Fitting an antibody Fv to a DUF6950 protein

A surface that mixes hydrophobic side chains, charges of both signs and exposed backbone poses a chemical problem: a binder must cover the oily parts while finding partners for the polar groups it takes out of water. The site considered here, on a DUF6950 domain-containing protein from Acidobacteriaceae, is such a surface. All structures and effects on binding described below come from computation rather than experiment.

Target sequence: MSLPKKQHWHTRAFHPFLVDRAQTPFAWGTNDCALFSADAILANTGVDIATDFRGKYTDKRSAFLLIRSLTGGSTVADAAAYCAQKHGLVEHQHPLMAKRGDLVVVADGDELICGVVHLSGHVISVSESDTVRLPITKVVRSWSV

Starting antibody Fv: VH: QVQLQESGPGLVKPSETLSLTCTVSGFLSEDNNYHWVRQAPGKGLEWLGVIDLEDLILYNTPFTSRLTISVDTSKNQFSLKLSSVTAADTAVYYCARIDTNNEEHWGQGTLVTVSS VL: EIVLTQSPDFQSVTPKEKVTITCRASQSVGKFLHWYQQKPDQSPKLLIKHASELVSGIPSRFSGSGSGTDFTLTINSLEAEDAATYYCQQGRHVPLTFGQGTKLEIK

Modelled complex:
Amino acid sequence: MSLPKKQHWHTRAFHPFLVDRAQTPFAWGTNDCALFSADAILANTGVDIATDFRGKYTDKRSAFLLIRSLTGGSTVADAAAYCAQKHGLVEHQHPLMAKRGDLVVVADGDELICGVVHLSGHVISVSESDTVRLPITKVVRSWSV
Amino acid sequence: QVQLQESGPGLVKPSETLSLTCTVSGFLSEDNNYHWVRQAPGKGLEWLGVIDLEDLILYNTPFTSRLTISVDTSKNQFSLKLSSVTAADTAVYYCARIDTNNEEHWGQGTLVTVSS
Amino acid sequence: EIVLTQSPDFQSVTPKEKVTITCRASQSVGKFLHWYQQKPDQSPKLLIKHASELVSGIPSRFSGSGSGTDFTLTINSLEAEDAATYYCQQGRHVPLTFGQGTKLEIK
């Protein structure tokens, strides 16, 4: 099951979203990997999957306390799974087969990062150090959007 | 219900190219993944690769130099070419489609024999 | 490449008995372990996805459990139609891999 995407979403919604966010620095509670990903999905579909998180934390500590409160887990993957399940998004049997616009979690060393699939088999997101562009081979979980 | 049908020569000479086509009833969709899997006689299943209508093309590692998977949306087909075949490539070849609900549709399989 | 090792390779089973098939992965695949049934001269059929989710239309006598590296397929009260070869398949890592198979025969 996936969310209905807007007409011409990849050129009319996703690309403009990415251009708009290219200069926005990372910030917990406004532009972190989870909210960046939720905002991309919102742009593409009109649905905010992160309503239980948005506006409810202001830093890393409060973010992970909220994750534990809502999910019982301790990772951004738990937050992603929670939001996906609440909105009926189907988790791919084969995470590496995520498609453009899909919600993913990538592993970069010991760090888990939420993102969305973009062109040329890459995941795009933001992290504390910089924008994230990682190959789809780093995806460990993915959901159909 | 969606149906998949493999077609192509059942006999291929060593060193030549094995070529198969999978025809999907209805149309190919951007929402789906299209796979090739094979099974040597009396043996287990071996995944060969996957393609979709976007940027996804992945091959099983030992086949990366010999295998090409492609699509033809105008014919609702996706295809497999395996070059430089040997007797080890003798198998039943299956095509499969996985949709956004993880529902799978498999073809019936076609036996390809590589005879020396 | 992730090696999936099934046990047993073969089992002859009396109808209505419980059957347990195990699958061990050479490294963690999380919950991305799926079970297939293949009857002679047929294509594989998905039974269980994500280790434990029963596929729509599959009889409830089939169940799956496990995560990480150790997984189990269970058939409660085996029926004659369940004679087949069963494969586990991992979806976490490319290339996708299958176990070597477990052949069940009816005694």

Binder residues are marked HC (heavy chain) or LC (light chain), and unmarked residues belong to the target. Numbering runs sequentially along each chain and follows no antibody scheme.

In the starting design, HC Asn33, HC His35, HC Val50, HC Leu56 and LC Leu96 surround target Met97. HC Asn102 and LC His34 hydrogen-bond to the backbone of Gln93, while salt bridges join HC Asp55 to Arg100 and LC Lys31 to Glu91. Each new design is built from, and compared with, the best so far, called the working design.

The first design combines HC N33D and HC N101D, and it greatly underperforms in silico. The original asparagines, in CDR-H1 and CDR-H3, respectively rest against Met97 and hydrogen-bond to the Met1 backbone. Negative charge may be costly in either place, but the new complex cannot be modelled reliably enough to tell.

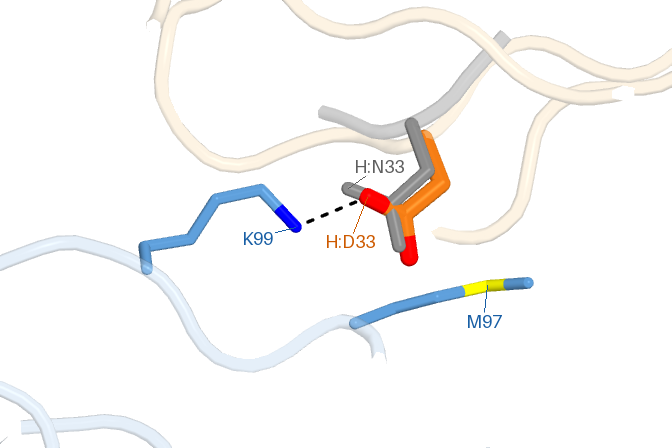
HC N33D near target Met97 and Lys99, with the old side chain gray, the new one orange and target residues blue. Each close-up shows one of several predicted models, with close polar atoms joined by dashes; the discussion ignores those that don't recur across predictions.

The edit LC V94L, in CDR-L3, outperforms the start in silico and enters the working design. Both valine and leucine lie against target Leu96. The longer leucine probably fits this hydrophobic partner more closely.

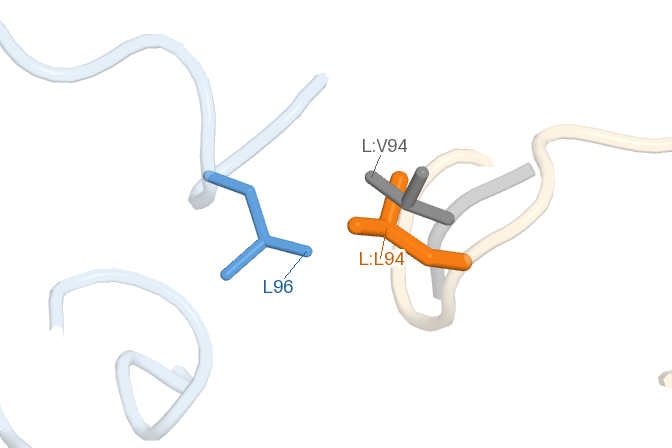
LC V94L beside target Leu96.

With HC I98V in CDR-H3, the design underperforms by a wide margin. Isoleucine only grazes His94, and valine only grazes Met1, yet the binder shifts and HC Glu104 loses its hydrogen bond to Gln93. The isoleucine may therefore matter as a support for the loop.

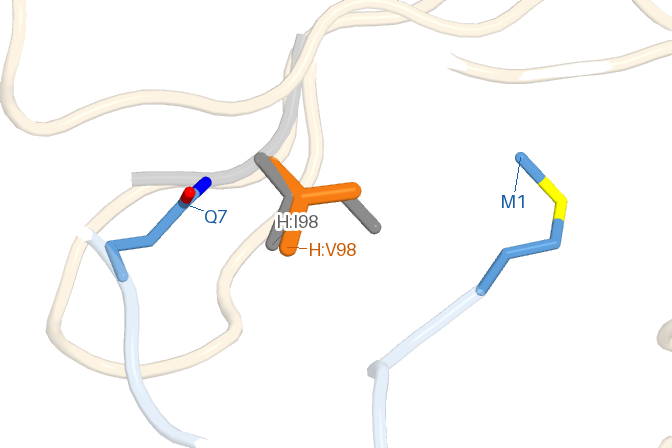
HC I98V near target Met1 and Gln7, with the old binder overlaid on the new pose.

Together, HC E54Y and LC F32Y outperform the working design in silico, and both are kept. In CDR-H2, glutamate's hydrogen bond to the Arg100 backbone gives way to a tyrosine that lies against His10, Lys99 and Arg100 and hydrogen-bonds to His10. In CDR-L1, the ring stays on Glu91 and Pro95, leaves Arg141 and adds a hydrogen bond to Glu91. Tyrosine's combination of ring and hydroxyl plausibly suits these mixed surfaces, though neither edit can be credited alone.

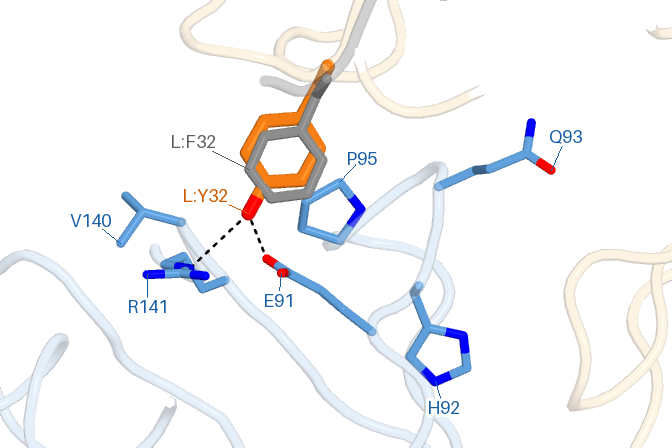
LC F32Y among target Glu91, Pro95, Val140 and Arg141.

Pairing HC V50W with HC N102Q gives a design that underperforms severely. Tryptophan keeps valine's contact with Met97 and also reaches His94. Glutamine, a carbon longer than asparagine, meets Val90 and hydrogen-bonds to His92, but gives up the bonds to the Glu91 and Gln93 backbone. The Arg100 salt bridge also disappears. Either added bulk or altered reach could be responsible.

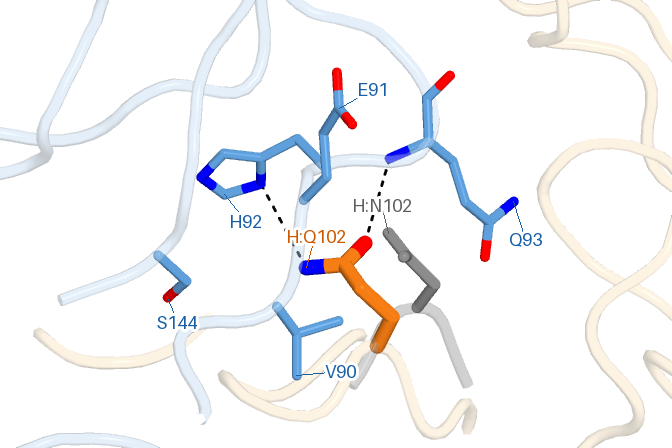
HC N102Q beside target Val90, Glu91, His92 and Gln93.

The next design carries HC Y54W and LC Y32G and greatly underperforms in silico. Tryptophan still covers His10 and Arg100, but lacks tyrosine's hydrogen bond and its contact with Lys99. Glycine leaves nothing to hold Glu91 and Pro95. The loss may arise at either site or at both.

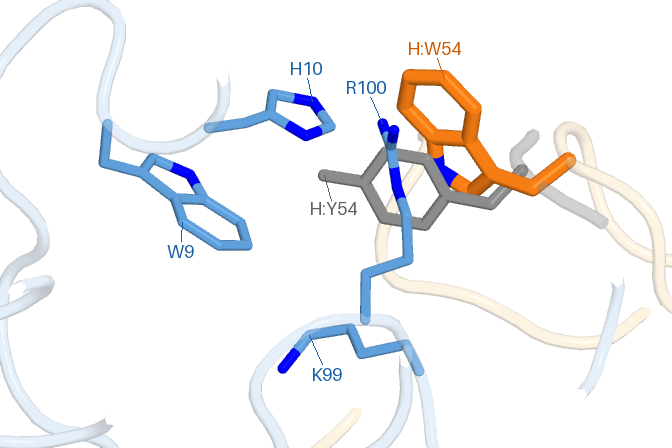
HC Y54W with target Trp9, His10, Lys99 and Arg100.

On its own, HC L56I in CDR-H2 underperforms by a large margin. Leucine presses against Met97, whereas isoleucine meets Gly121 instead, and HC Tyr54 loses its packing against His10. The isomers are equal in size, so the position of the branch appears to matter.

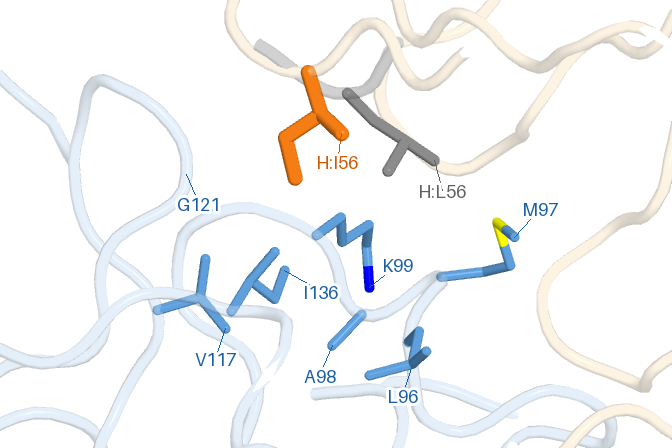
HC L56I near target Met97, Gly121 and Ile136.

At the same position, HC L56W also underperforms heavily in silico. The indole settles against Gly121 and Ile136 in place of Met97, and neighbouring HC Asp55 loses its bonds to Arg100 and the Ser120 backbone. Both replacements are hydrophobic and both abandon Met97, suggesting that leucine's particular shape is what fits.

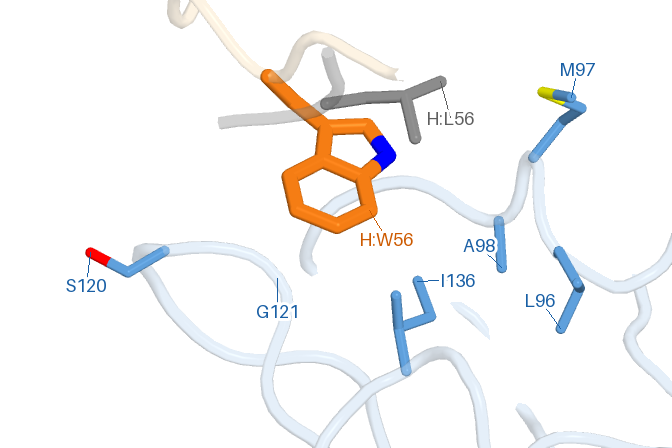
HC L56W near target Met97, Ser120, Gly121 and Ile136.

A design with HC Y54E and HC D55G underperforms the working design. The restored glutamate bonds to the Arg100 backbone again, but tyrosine's broad packing is gone. Glycine removes aspartate's salt bridge to Arg100 and its contacts with Leu119 and Ser120. An acid one position along seems a poor substitute for the ring and acid together.

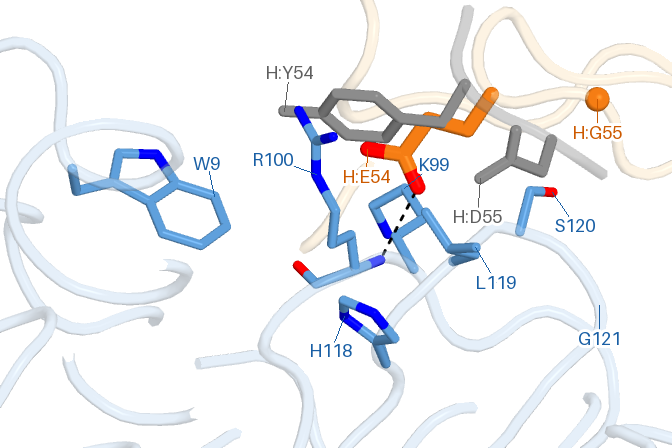
HC Y54E and HC D55G near target Lys99, Arg100, Leu119 and Ser120.

With HC E104N in CDR-H3, the design outperforms in silico and becomes the working design. Old and new side chains both hydrogen-bond to Gln93. Around them, LC Tyr36 gains a hydrogen bond to Gln93, LC Lys49 loses contact with it, and the HC Thr100 backbone bonds to that of Met1. A shorter, neutral amide may be easier to bury beside this uncharged glutamine.

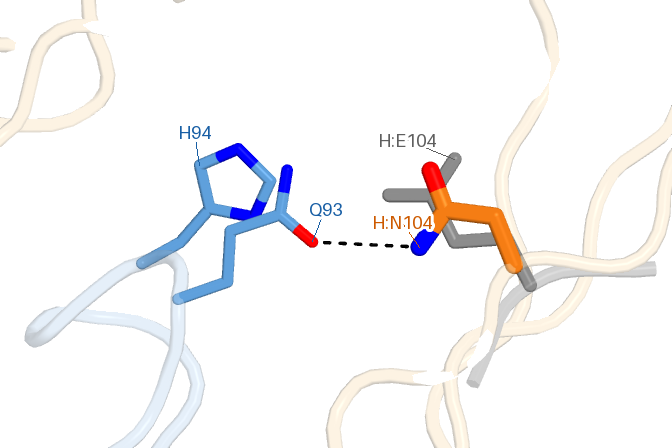
HC E104N beside target Gln93 and His94.

In the same loop, HC N101F underperforms the new working design. Phenylalanine leans on Met1 where asparagine hydrogen-bonded to its backbone, and adjacent HC Thr100 lets go of Met1 and Ser144. Nonpolar contact apparently does not repay those losses.

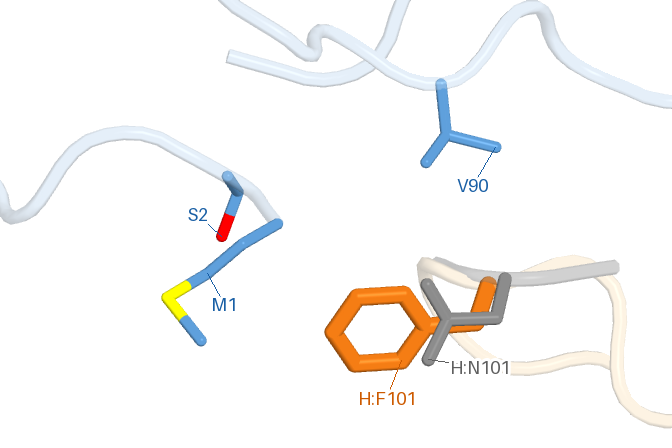
HC N101F with target Met1, Ser2 and Val90.

The combination of HC N33Y and HC N104S underperforms markedly in silico, falling far behind. HC Asn33 by now only brushes Met97, whereas tyrosine contacts His92, Met97 and Lys99 and bonds to the Met97 backbone. However, HC Asp31 and HC Tyr54 lose Lys99, and serine fails to keep asparagine's bond to Gln93. The ring may displace its neighbours, or serine may be too short.

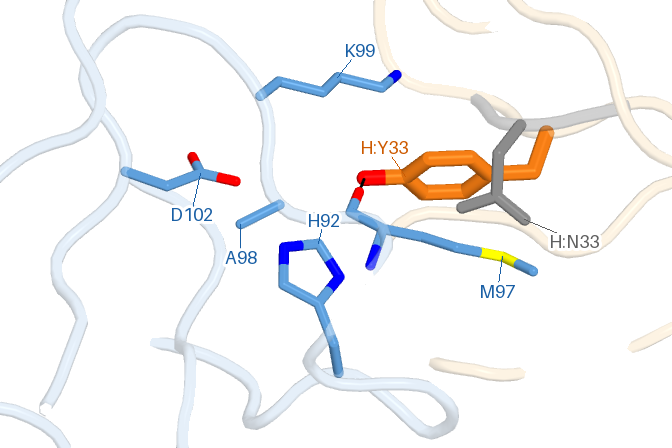
HC N33Y among target His92, Met97 and Lys99.

When LC Y32L accompanies LC R92I, the design greatly underperforms. Leucine retains Pro95 but loses tyrosine's hydrogen bonds, which in the working design reach Glu91 and the Val140 backbone. Isoleucine, in CDR-L3, touches Val140 as arginine did. Farther away, HC His35 and HC Val50 leave Met97 and the Arg100 salt bridge breaks, suggesting that light-chain edits can alter how the heavy chain sits.

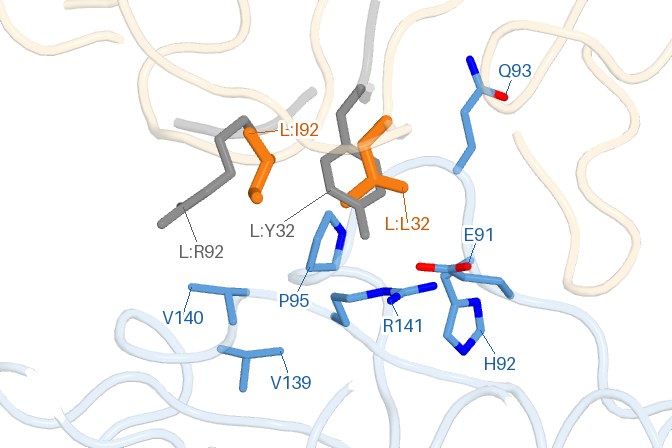
LC Y32L and LC R92I near target Glu91, Pro95 and Val140.

HC Y54R with LC R92N underperforms in silico by a wide margin. The new arginine bonds to the Arg100 backbone, but sacrifices tyrosine's packing and brings positive charge close to positive charge. Asparagine only skims Leu96 and Val140, where the old side chain rested on Val140. Repulsion and lost packing are both plausible causes.

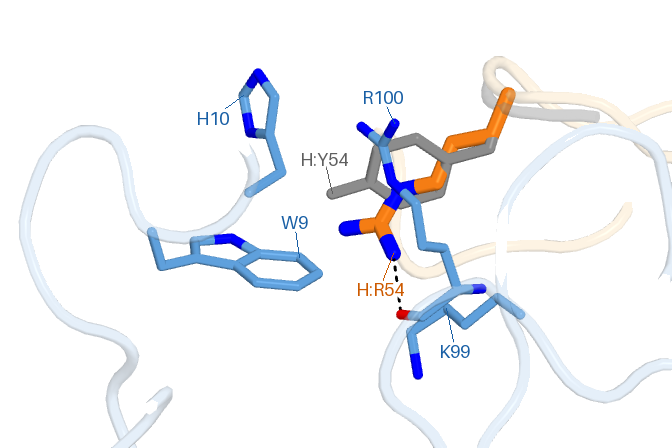
HC Y54R beside target His10, Lys99 and Arg100.

A design bearing HC N33R and LC G91P underperforms severely. The original residues make only glancing contact, asparagine with Met97 and glycine with His94 and Pro95. Arginine could crowd the interface and proline could distort CDR-L3, but with no dependable model of the complex these remain conjectures.

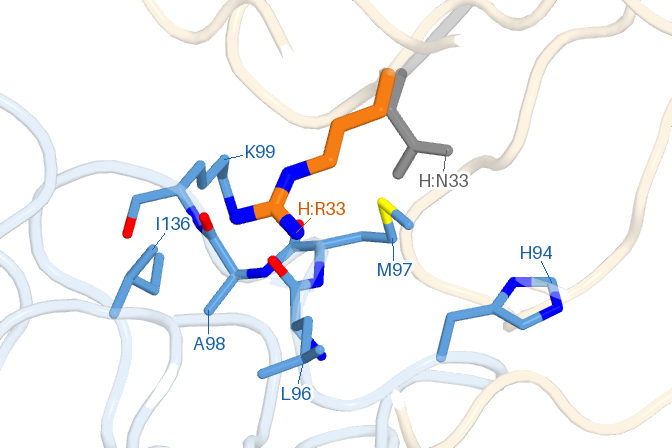
HC N33R near target Met97 and Lys99, with the variant overlaid on the earlier design's pose.

The best design overall carries HC E54Y, HC E104N, LC F32Y and LC V94L. It far outperforms the start in silico, and its interface is predicted with confidence.

Final sequence: VH: QVQLQESGPGLVKPSETLSLTCTVSGFLSEDNNYHWVRQAPGKGLEWLGVIDLYDLILYNTPFTSRLTISVDTSKNQFSLKLSSVTAADTAVYYCARIDTNNENHWGQGTLVTVSS VL: EIVLTQSPDFQSVTPKEKVTITCRASQSVGKYLHWYQQKPDQSPKLLIKHASELVSGIPSRFSGSGSGTDFTLTINSLEAEDAATYYCQQGRHLPLTFGQGTKLEIK

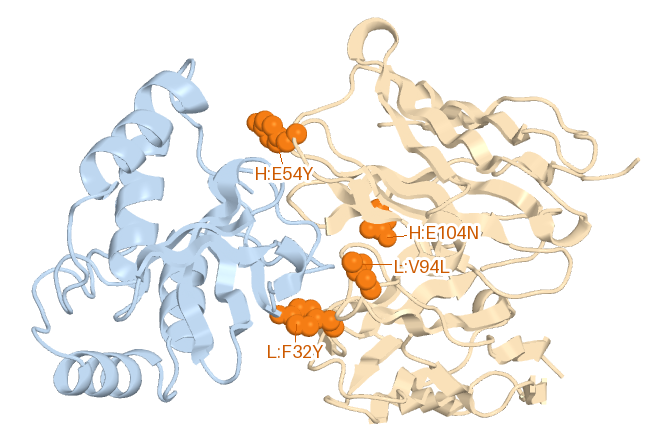
The whole final complex, with the target pale blue, the binder pale orange and side chains that differ from the start as orange spheres.

For this target, the predictions favor a closely shaped, largely hydrophobic pocket around Met97, built from HC His35, HC Val50, HC Leu56, HC Leu58 and LC Leu96, with LC Leu94 covering target Leu96 next door. Around Gln93 they favor neutral hydrogen-bonding groups, namely HC Asn102, HC Asn104, LC His34 and LC Tyr36, while HC Asn101 supplies a small amide for the Met1 backbone. Tyrosines at HC 54 and LC 32, supported as a pair, cover the mixed surfaces at Arg100 and Glu91, where HC Asp55 and LC Lys31 provide the opposite charges.

The clearest changes to avoid, each predicted to weaken binding by itself, are rebranching or enlarging HC Leu56, shortening HC Ile98 and putting phenylalanine at HC 101. Paired edits argue less directly against charge or bulk at HC 33, a positive residue facing Arg100, and removing the ring at LC 32. Throughout, the predictions favor side chains that improve the local fit while preserving the Met97 pocket, the Gln93 hydrogen bonds and the Arg100 salt bridge.